Interviewer: This site on a GDSL esterase/lipase from Aegilops tauschii combines a strand offering backbone hydrogen bonds with helices and loops where nonpolar and charged side chains sit together. A binder has to match both kinds of surface.

The target sequence is: GARRIGVTTMPPLGCLPATIRLYGKGRSRTGCLPRLNRDAETFNRKLNATVGALVRRHAGLKVAVFDVYTPLRGLSERPAAHGFAEARRTCCRTGKAGTRVYLCDPATAARMCRNASSYVYFDGVHPSEAANLVVAESLVSAGIDLLT

The starting minibinder, 63 residues long, is: DELIIIFPMYVDEDSISYEYLKKLILNIGERMKEEGIDVIFKVETSKGTKYFYVDNDKLKEFS

Backbone model:
């Protein structure tokens, strides 16, 4: 069986447009929600500890944590540094406040988003394809490091 | 050596989130293949554990 395993982390939950809408309580700040990001960080810290313990216990087991948190938080906090114009508004906008704005159903997705590469987030919880490529490159680098 | 990438979060197969996860997995797998690395992706779904790989620029489910 496979001897090299990468386990992805939680994303920065406080940076998602949906969570900011639901839990921002009208505080229109430019930053992410710190409480939700602390929850994600706590989970990721426990994941790192668990993976570390597994590696120590099982000789020959190659397991690493693949960090999606850091690159996505960076895109969310400094979108212009990565060529994005928008990290708070979503490319796909379904019109209604509440849950529909958070997820873009397939029927509306093809018509709603013209400048997808300018947005970090496609909808309330999903990065755009352009943002996913940035995250994917980070994961490719981690995978190469695990194999060498 | 084979690489398995595990996404530990649960996803509903009937959701658009599943479609976005599959697109991400395809991007990662294609880039890994350019580096000569074959990757298996493990995803927990509403219909059970699914395993994917990339073949001919398409995401295939491992049975």
């Amino acid at each position: 069986g496979a001897r090299r395993i990468g386990v992805t982390t939680m994303p920065p939950l406080g940076c998602l447009p949906a969570t900011i809408r639901l839990y921002g309580k009208g505080r229109s700040r430019t930053g992410c929600l710190p409480r939700l990001n602390r929850d994600a960080e706590t989970f990721n810290r426990k994941l790192n500890a668990t993976v570390g313990a597994l590696v120590r216990r099982h000789a020959g087991l190659k397991v690493a944590v693949f960090d999606v948190y850091t690159p996505l938080r960076g895109l969310s906090e400094r979108p212009a540094a990565h060529g994005f114009a928008e990290a708070r508004r979503t490319c796909c906008r379904t019109g209604k406040a509440g849950t529909r704005v958070y997820l873009c159903d397939p029927a509306t997705a093809a018509r709603m988003c013209r400048n997808a590469s300018s947005y970090v987030y496609f909808d309330g919880v999903h990065p755009s394809e352009a943002a996913n490529l940035v995250v994917a490159e980070s994961l490719v680098s981690a995978g190469i490091d695990l194999l060498t | 050596d084979e690489l398995i990438i595990i996404f530990p979060m649960y996803v509903d197969e009937d959701s658009i989130s599943y479609e976005y996860l599959k697109k991400l997995i395809l991007n990662i797998g294609e880039r890994m293949k350019e580096e000569g690395i074959d990757v298996i992706f493990k995803v927990e779904t509403s219909k059970g554990t699914k395993y994917f790989y990339v073949d001919n620029d398409k995401l295939k489910e491992f049975s």

How do they meet?

Designer: The binder's first strand pairs with the target strand from R4 to T8, while its first helix runs from target L103, F122 and H126 along the helical face bearing N132 to I144. All structures and binding changes here come from computational prediction, not measurement. Each design is compared with the reference, the best one so far.

Interviewer: What happens with E2D and E35K in the binder?

Designer: E2, on the strand, only grazes target A2, R3 and R4, while E35, on the helix, rests against target I144. The pair ranks worse. No reliable binding pose emerges, so contacts cannot show which edit is responsible.

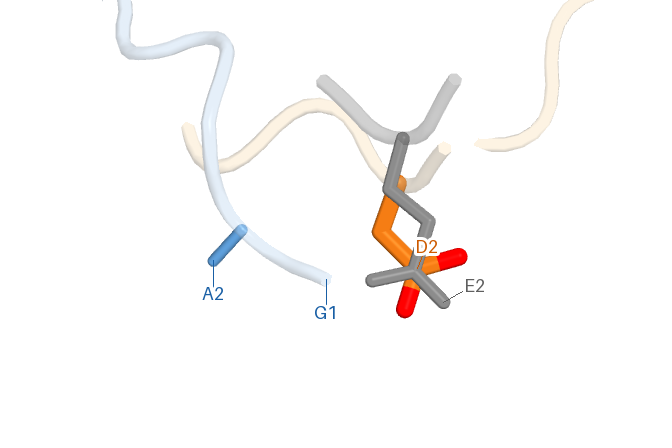
E2D near target G1 and A2, with the old side chain gray, the new one orange and target residues blue. These views use one predicted model apiece and draw its polar contacts as dashes; a bond that most other predictions lack is treated as absent in the text.

Interviewer: And L24K, where the helix leucine lies against target N132?

Designer: That probably reduces predicted affinity. The binder's placement becomes uncertain, but one possible cost is putting a charge where the interface shields it from water.

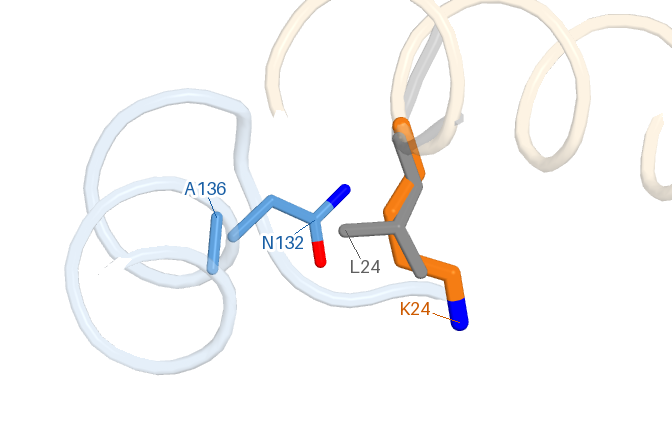
L24K, laid onto the earlier design's pose, beside target N132 and A136.

Interviewer: The binder's terminal D1 touches target R4 and forms a salt bridge with it. What does D1L do?

Designer: It ranks worse, with no dependable pose. Leucine may be a poor substitute for a polar group at the chain's end, next to an arginine.

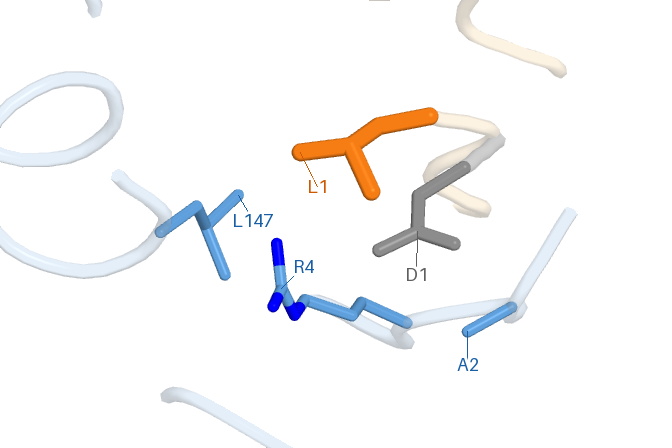
D1L with target A2, R4 and L147.

Interviewer: How about E2A, trimming the glutamate that skims target A2, R3 and R4?

Designer: Expected affinity is about the same, so the starting design remains the reference. Alanine brushes the same residues, though binder D1 stops packing against target R4. The glutamate side chain appears to contribute little.

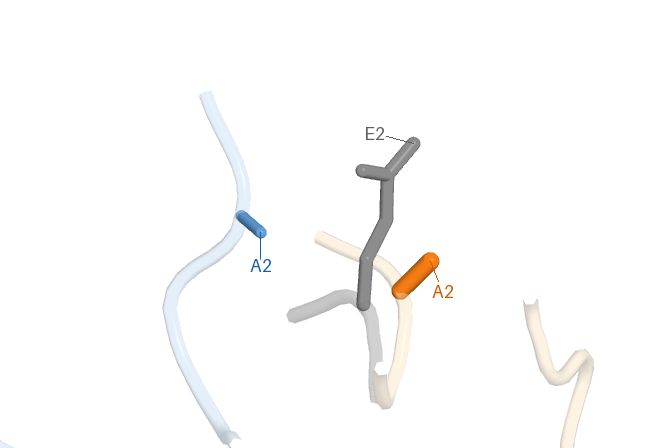
E2A beside target A2.

Interviewer: Suppose that lightly engaged position takes E2R, together with R31I on the helix.

Designer: R31 forms a salt bridge with target E137. This design ranks far worse and cannot be placed with confidence. Isoleucine cannot make that bridge, and the new arginine could repel target R3 and R4, so either edit may contribute.

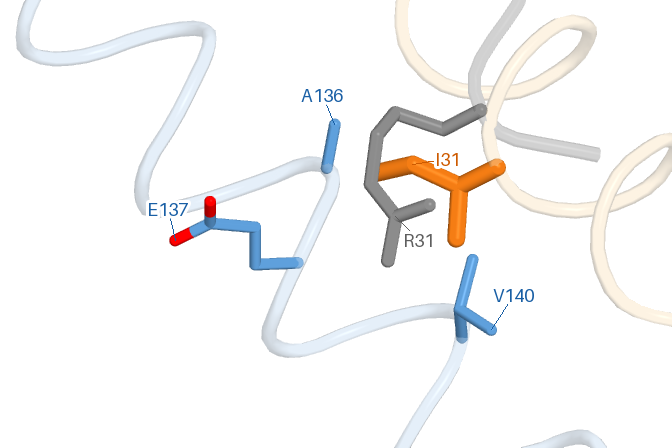
R31I with target A136, E137 and V140.

Interviewer: Helix residue K23 has no lasting contact with the target. What comes of K23R?

Designer: It is expected to enhance affinity, and this design becomes the reference. R23 forms a salt bridge with target E129. The charge is unchanged, so the gain plausibly comes from arginine's longer reach and its broad, flat, hydrogen-bonding tip.

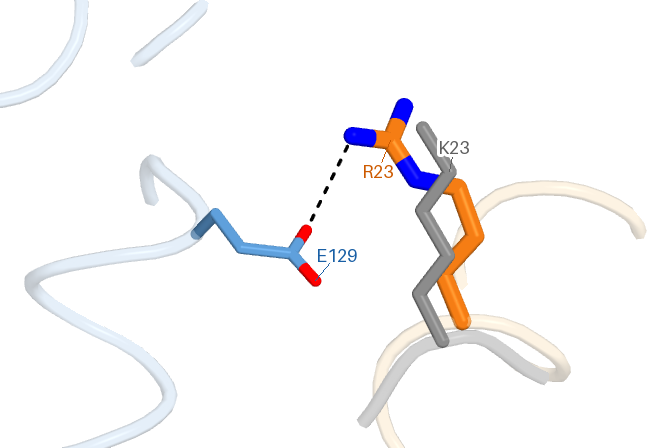
K23R beside target E129.

Interviewer: With R23 in place, what does E35K do alone?

Designer: In this reference E35 leans on target V140. Reversing its charge is expected to reduce affinity sharply. K35 lies against target I144 instead, and binder L3 gains contact with target I5. Those shifts hardly explain so large a drop, though the charge itself may matter.

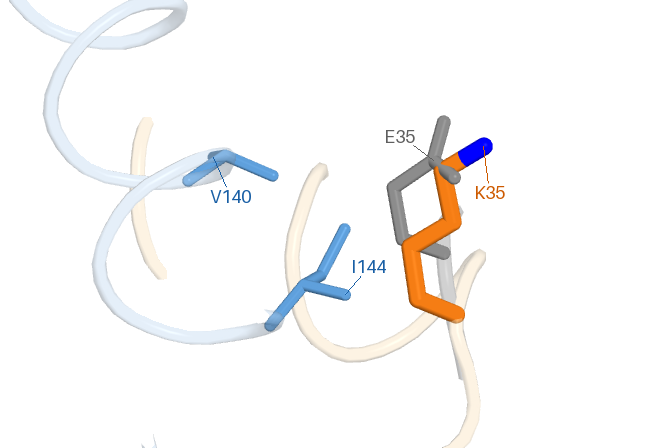
E35K with target V140 and I144.

Interviewer: What about M9T with L24N?

Designer: M9, in the loop after the strand, has no consistent partner, and L24 sits against target N132. The result ranks far worse. T9 remains unengaged, while N24 keeps the N132 contact and adds a hydrogen bond involving backbone. However, binder P8 loses target V7, and binder I16 loses target D105 and P106. The new bond may be poor compensation for lost nonpolar packing, though the edits cannot be separated.

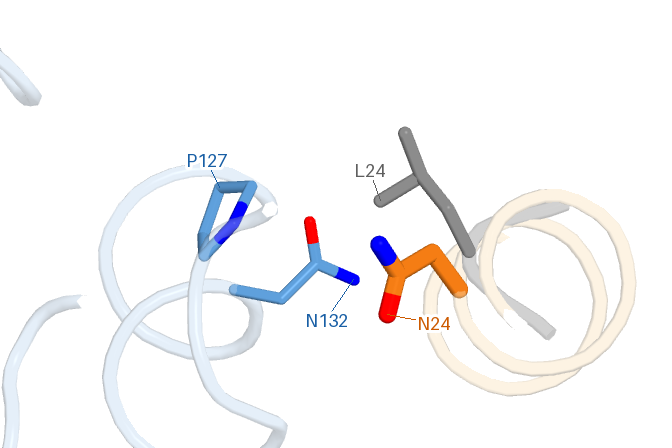
L24N with target P127 and N132.

Interviewer: On the binder strand, L3 contacts target R4 and F66. How does L3K fare?

Designer: Predicted affinity falls steeply, and no convincing complex forms. Lysine would bring a positive charge next to R4 and offer F66 a less suitable nonpolar partner, which likely accounts for the loss.

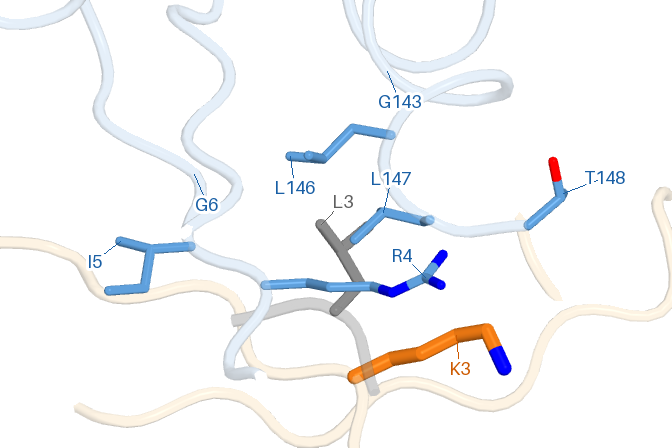
L3K among target residues including R4, I5, L146 and L147.

Interviewer: And I5N combined with M9I?

Designer: Strand residue I5 also rests on target F66, while M9 has no stable contact. This pair ranks far worse, leaving the pose unresolved. I suspect the polar asparagine beside an aromatic ring, but M9I could share the blame.

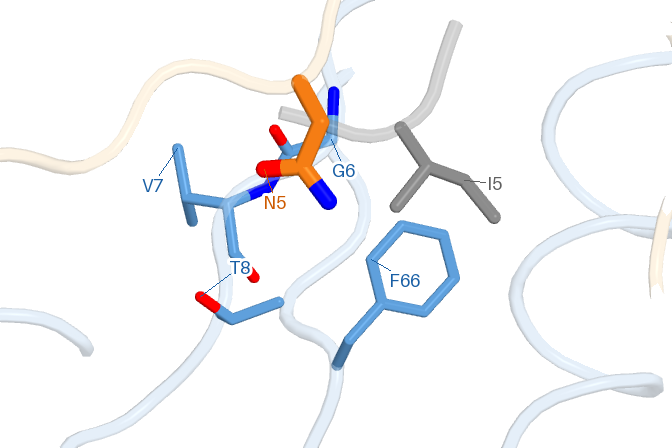
I5N with target G6, V7, T8 and F66.

Interviewer: On the helix, E19 has no regular partner and M32 touches target V140. What follows from E19I and M32F?

Designer: Together they are expected to enhance affinity greatly, and both enter the reference. I19 settles against target P106, while F32 spreads across target L139, V140 and G143. Other contacts shift: binder R31 gains target A136, for instance, and binder N27 loses its hydrogen bond to target E129. Both edits seem to cover nonpolar surface, with glycine at G143 leaving room for a ring, but neither can claim the gain alone.

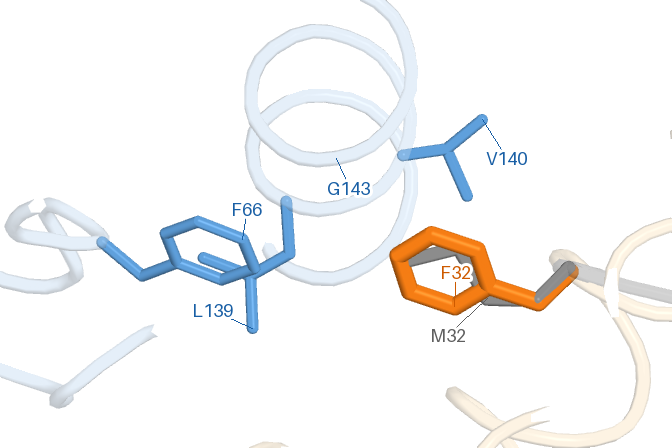
M32F with target F66, L139, V140 and G143.

Interviewer: Y20F with F32Y takes a hydroxyl off one helix ring and adds one to another. What is the effect?

Designer: Y20 hydrogen-bonds to the backbone of target C104 and nestles against P106, F122 and H126, while F32 covers target L139, V140 and G143. The exchange ranks worse. Both rings keep their packing, and Y32 adds hydrogen bonds to the backbone of target L139 and G143, but F20 loses the C104 bond. That loss, or the cost of burying a hydroxyl at position 32, may outweigh the additions.

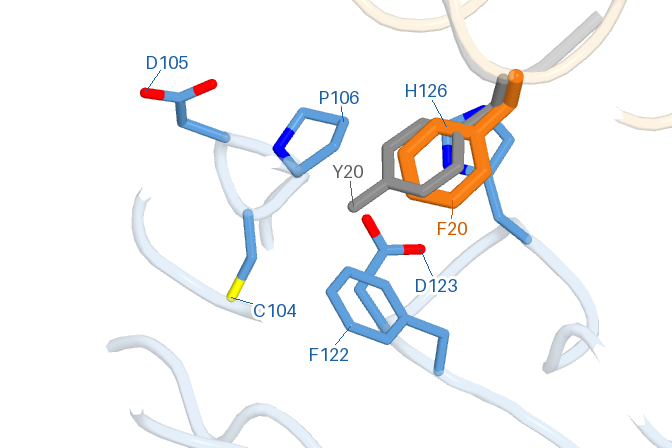
Y20F with target C104, D105, P106, F122, D123 and H126.

Interviewer: What of I4P and I19F?

Designer: I4 touches target R3 and pairs through its backbone with target R4 and G6, and I19 lies on target P106. A large reduction in affinity is expected. F19 still meets P106, and P4 touches target I5, but only its G6 bond survives. Binder E2 also loses its backbone bonds to target A2 and R4. Proline has no amide hydrogen to donate, so frayed strand pairing is the likelier cause.

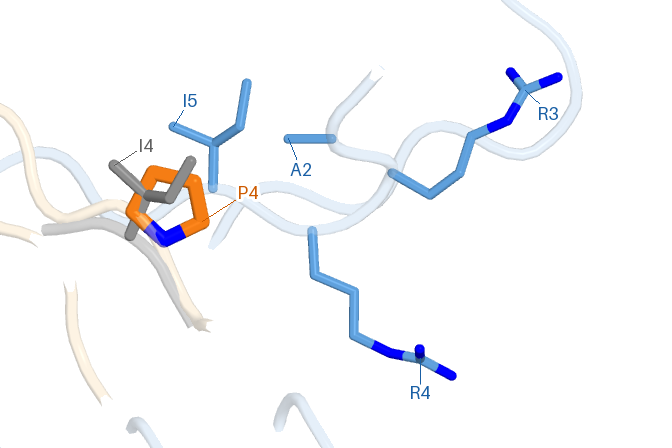
I4P beside target A2, R3, R4 and I5.

Interviewer: Binder L24 meets target N132, and binder I28, a helical turn along, meets target A136 and L139. How do L24F and I28T compare?

Designer: They rank better and are both carried into the reference. F24 reaches target N132, V135, A136 and L139, while the smaller T28 keeps only A136. Binder R23 now lies against target P106, and binder N27 regains its bond to target E129. The ring may fill space that threonine frees, although neither edit is seen separately.

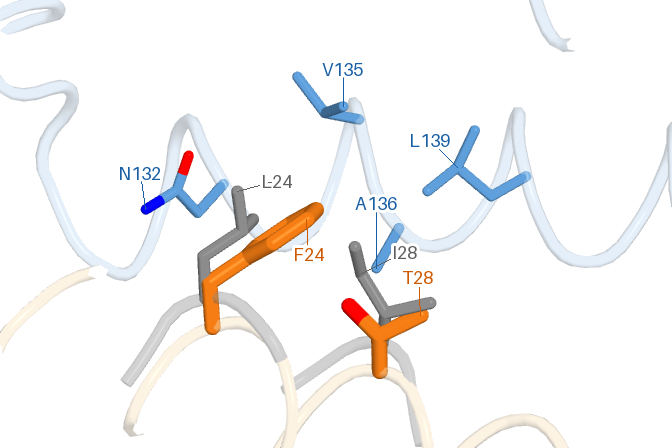
L24F and I28T with target N132, V135, A136 and L139.

Interviewer: Where does Y20H with E30K land?

Designer: Y20 now bonds to the backbone of target C104 and D105, besides touching P106, F122 and H126. E30, also on the helix, has no persistent contact. The ranking hardly moves, and the reference stays. H20 preserves the ring packing and the C104 bond, K30 remains free, and binder R23 bridges to target E129 again. Histidine seems able to stand in as a ring that also hydrogen-bonds.

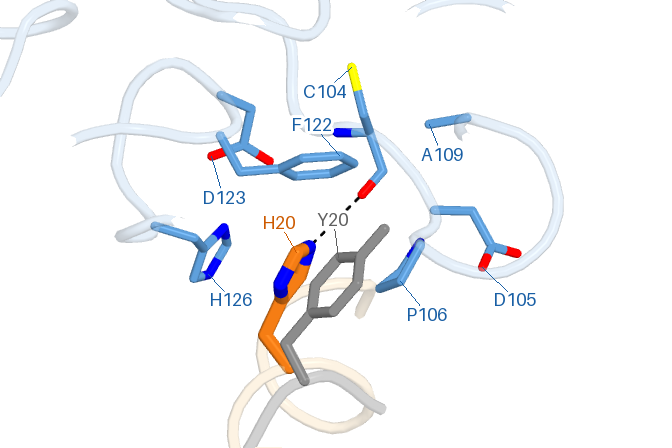
Y20H among target residues including C104, P106, F122 and H126.

Interviewer: And I4L with N27L?

Designer: I4 has its backbone pairing and its contact with target R3, and N27, on the helix, hydrogen-bonds to target E129. Predicted affinity is essentially unchanged, so neither edit is kept. L4 retains those strand contacts and adds target I5. L27 gives up the hydrogen bond and rests against target N132 and L133, which may be a roughly even trade.

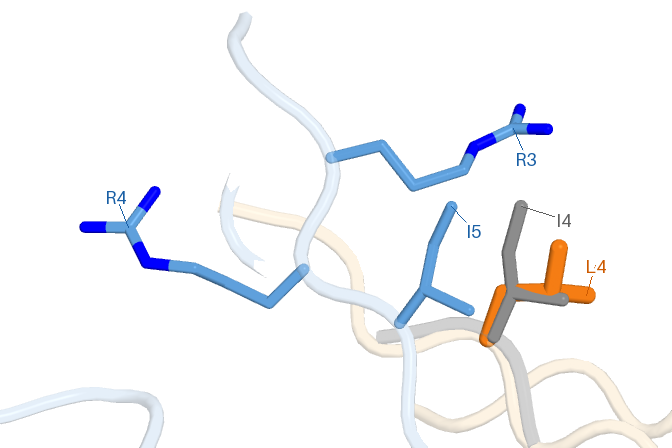
I4L with target R3, R4 and I5.

Interviewer: Take I4V with Y20R. Again, I4 pairs with the target strand and touches R3, while Y20 bonds to target C104 and D105 amid P106, F122 and H126.

Designer: That combination is expected to reduce affinity. V4 holds the pairing but loses target R3. R20 still touches target F122 and H126, but the backbone bonds disappear, and binder positions 19, 20 and 23 all lose target P106. A looser fit around that proline is a plausible cause, though valine may contribute.

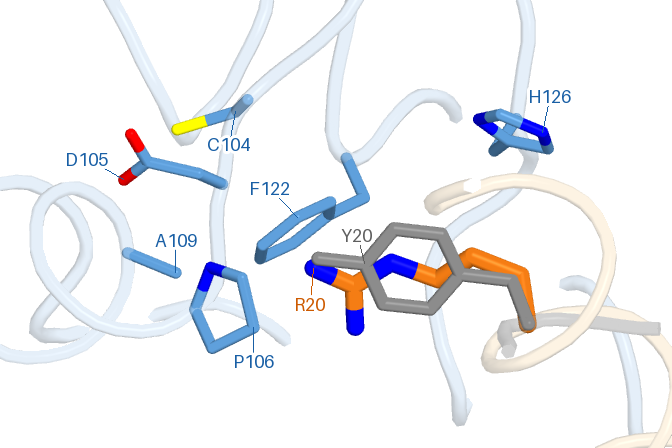
Y20R with target C104, D105, P106, A109, F122 and H126.

Interviewer: How does a design with D1N and R31K rank?

Designer: D1 bonds to the backbone of target A2 and forms a salt bridge with target R4, while R31 both touches and bridges to target E137. It ranks about level with the reference, which stands. N1 only skims target R4 and L147, and K31 lies against target L133 and E137 without a bridge. Apparently neither salt bridge is essential when polar residues take their places.

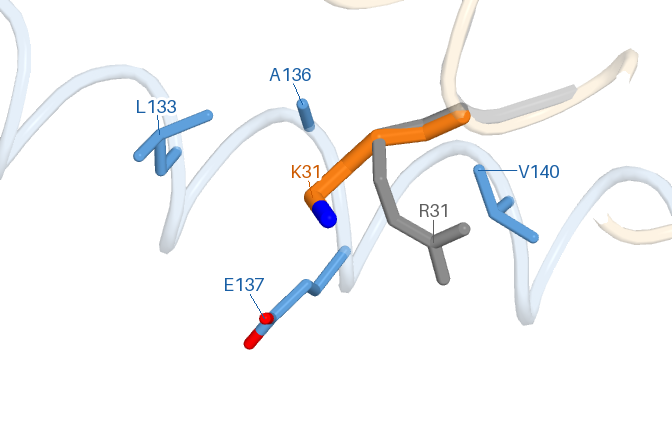
R31K with target L133, A136, E137 and V140.

Interviewer: P8, in the binder loop, sits on target V7, and F32 spans target L139, V140 and G143. What do P8F and F32I bring?

Designer: They rank far worse, with no trustworthy pose. Replacing proline could loosen or crowd the exit from the strand, and the shorter, branched isoleucine may not cover the ring's patch. Their separate effects are unknown.

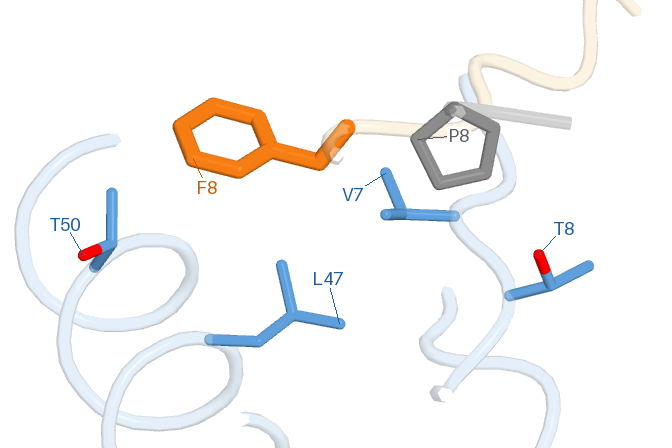
P8F with target V7, T8, L47 and T50.

Interviewer: Which design is best overall?

Designer: The one carrying E19I, K23R, L24F, I28T and M32F. It ranks far better than the start, and its interface is predicted with confidence.

Its sequence is: DELIIIFPMYVDEDSISYIYLKRFILNTGERFKEEGIDVIFKVETSKGTKYFYVDNDKLKEFS

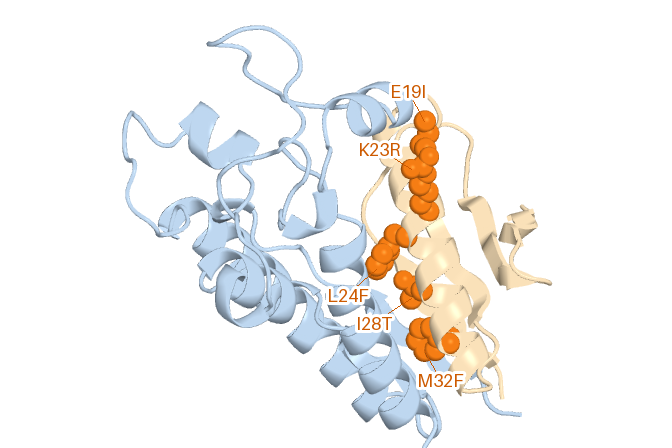
The whole final complex, with the target pale blue, the binder pale orange and side chains that differ from the start as orange spheres.

Interviewer: So what does this target want from a binder?

Designer: The predictions favor a paired strand and a helix with broad nonpolar coverage. Binder positions 2, 4 and 6 make backbone bonds to target R4, G6 and T8. Around them, nonpolar L3, I5, I6 and P8 lie against the target strand and nearby F66.

On the helix, the preferred design has phenylalanines at 24 and 32, covering the target face from N132 to G143, with a small threonine at 28 between them. Isoleucine at 19 meets target P106. Position 20 appears to suit a ring that can also hydrogen-bond to the backbone of target C104, either tyrosine or histidine. Arginine outranks lysine at 23, although its salt bridge to target E129 comes and goes, and in the best design it rests on P106. Positions 1 and 31 tolerate similar polar residues, and 27 and 30 show some latitude.

The predictions argue against lysine at 3 or 35, and probably at 24, and against leucine at 1. Proline at 4, asparagine at 5 or 24, and replacing P8 or F32 also look unfavorable, though those warnings rest on paired edits.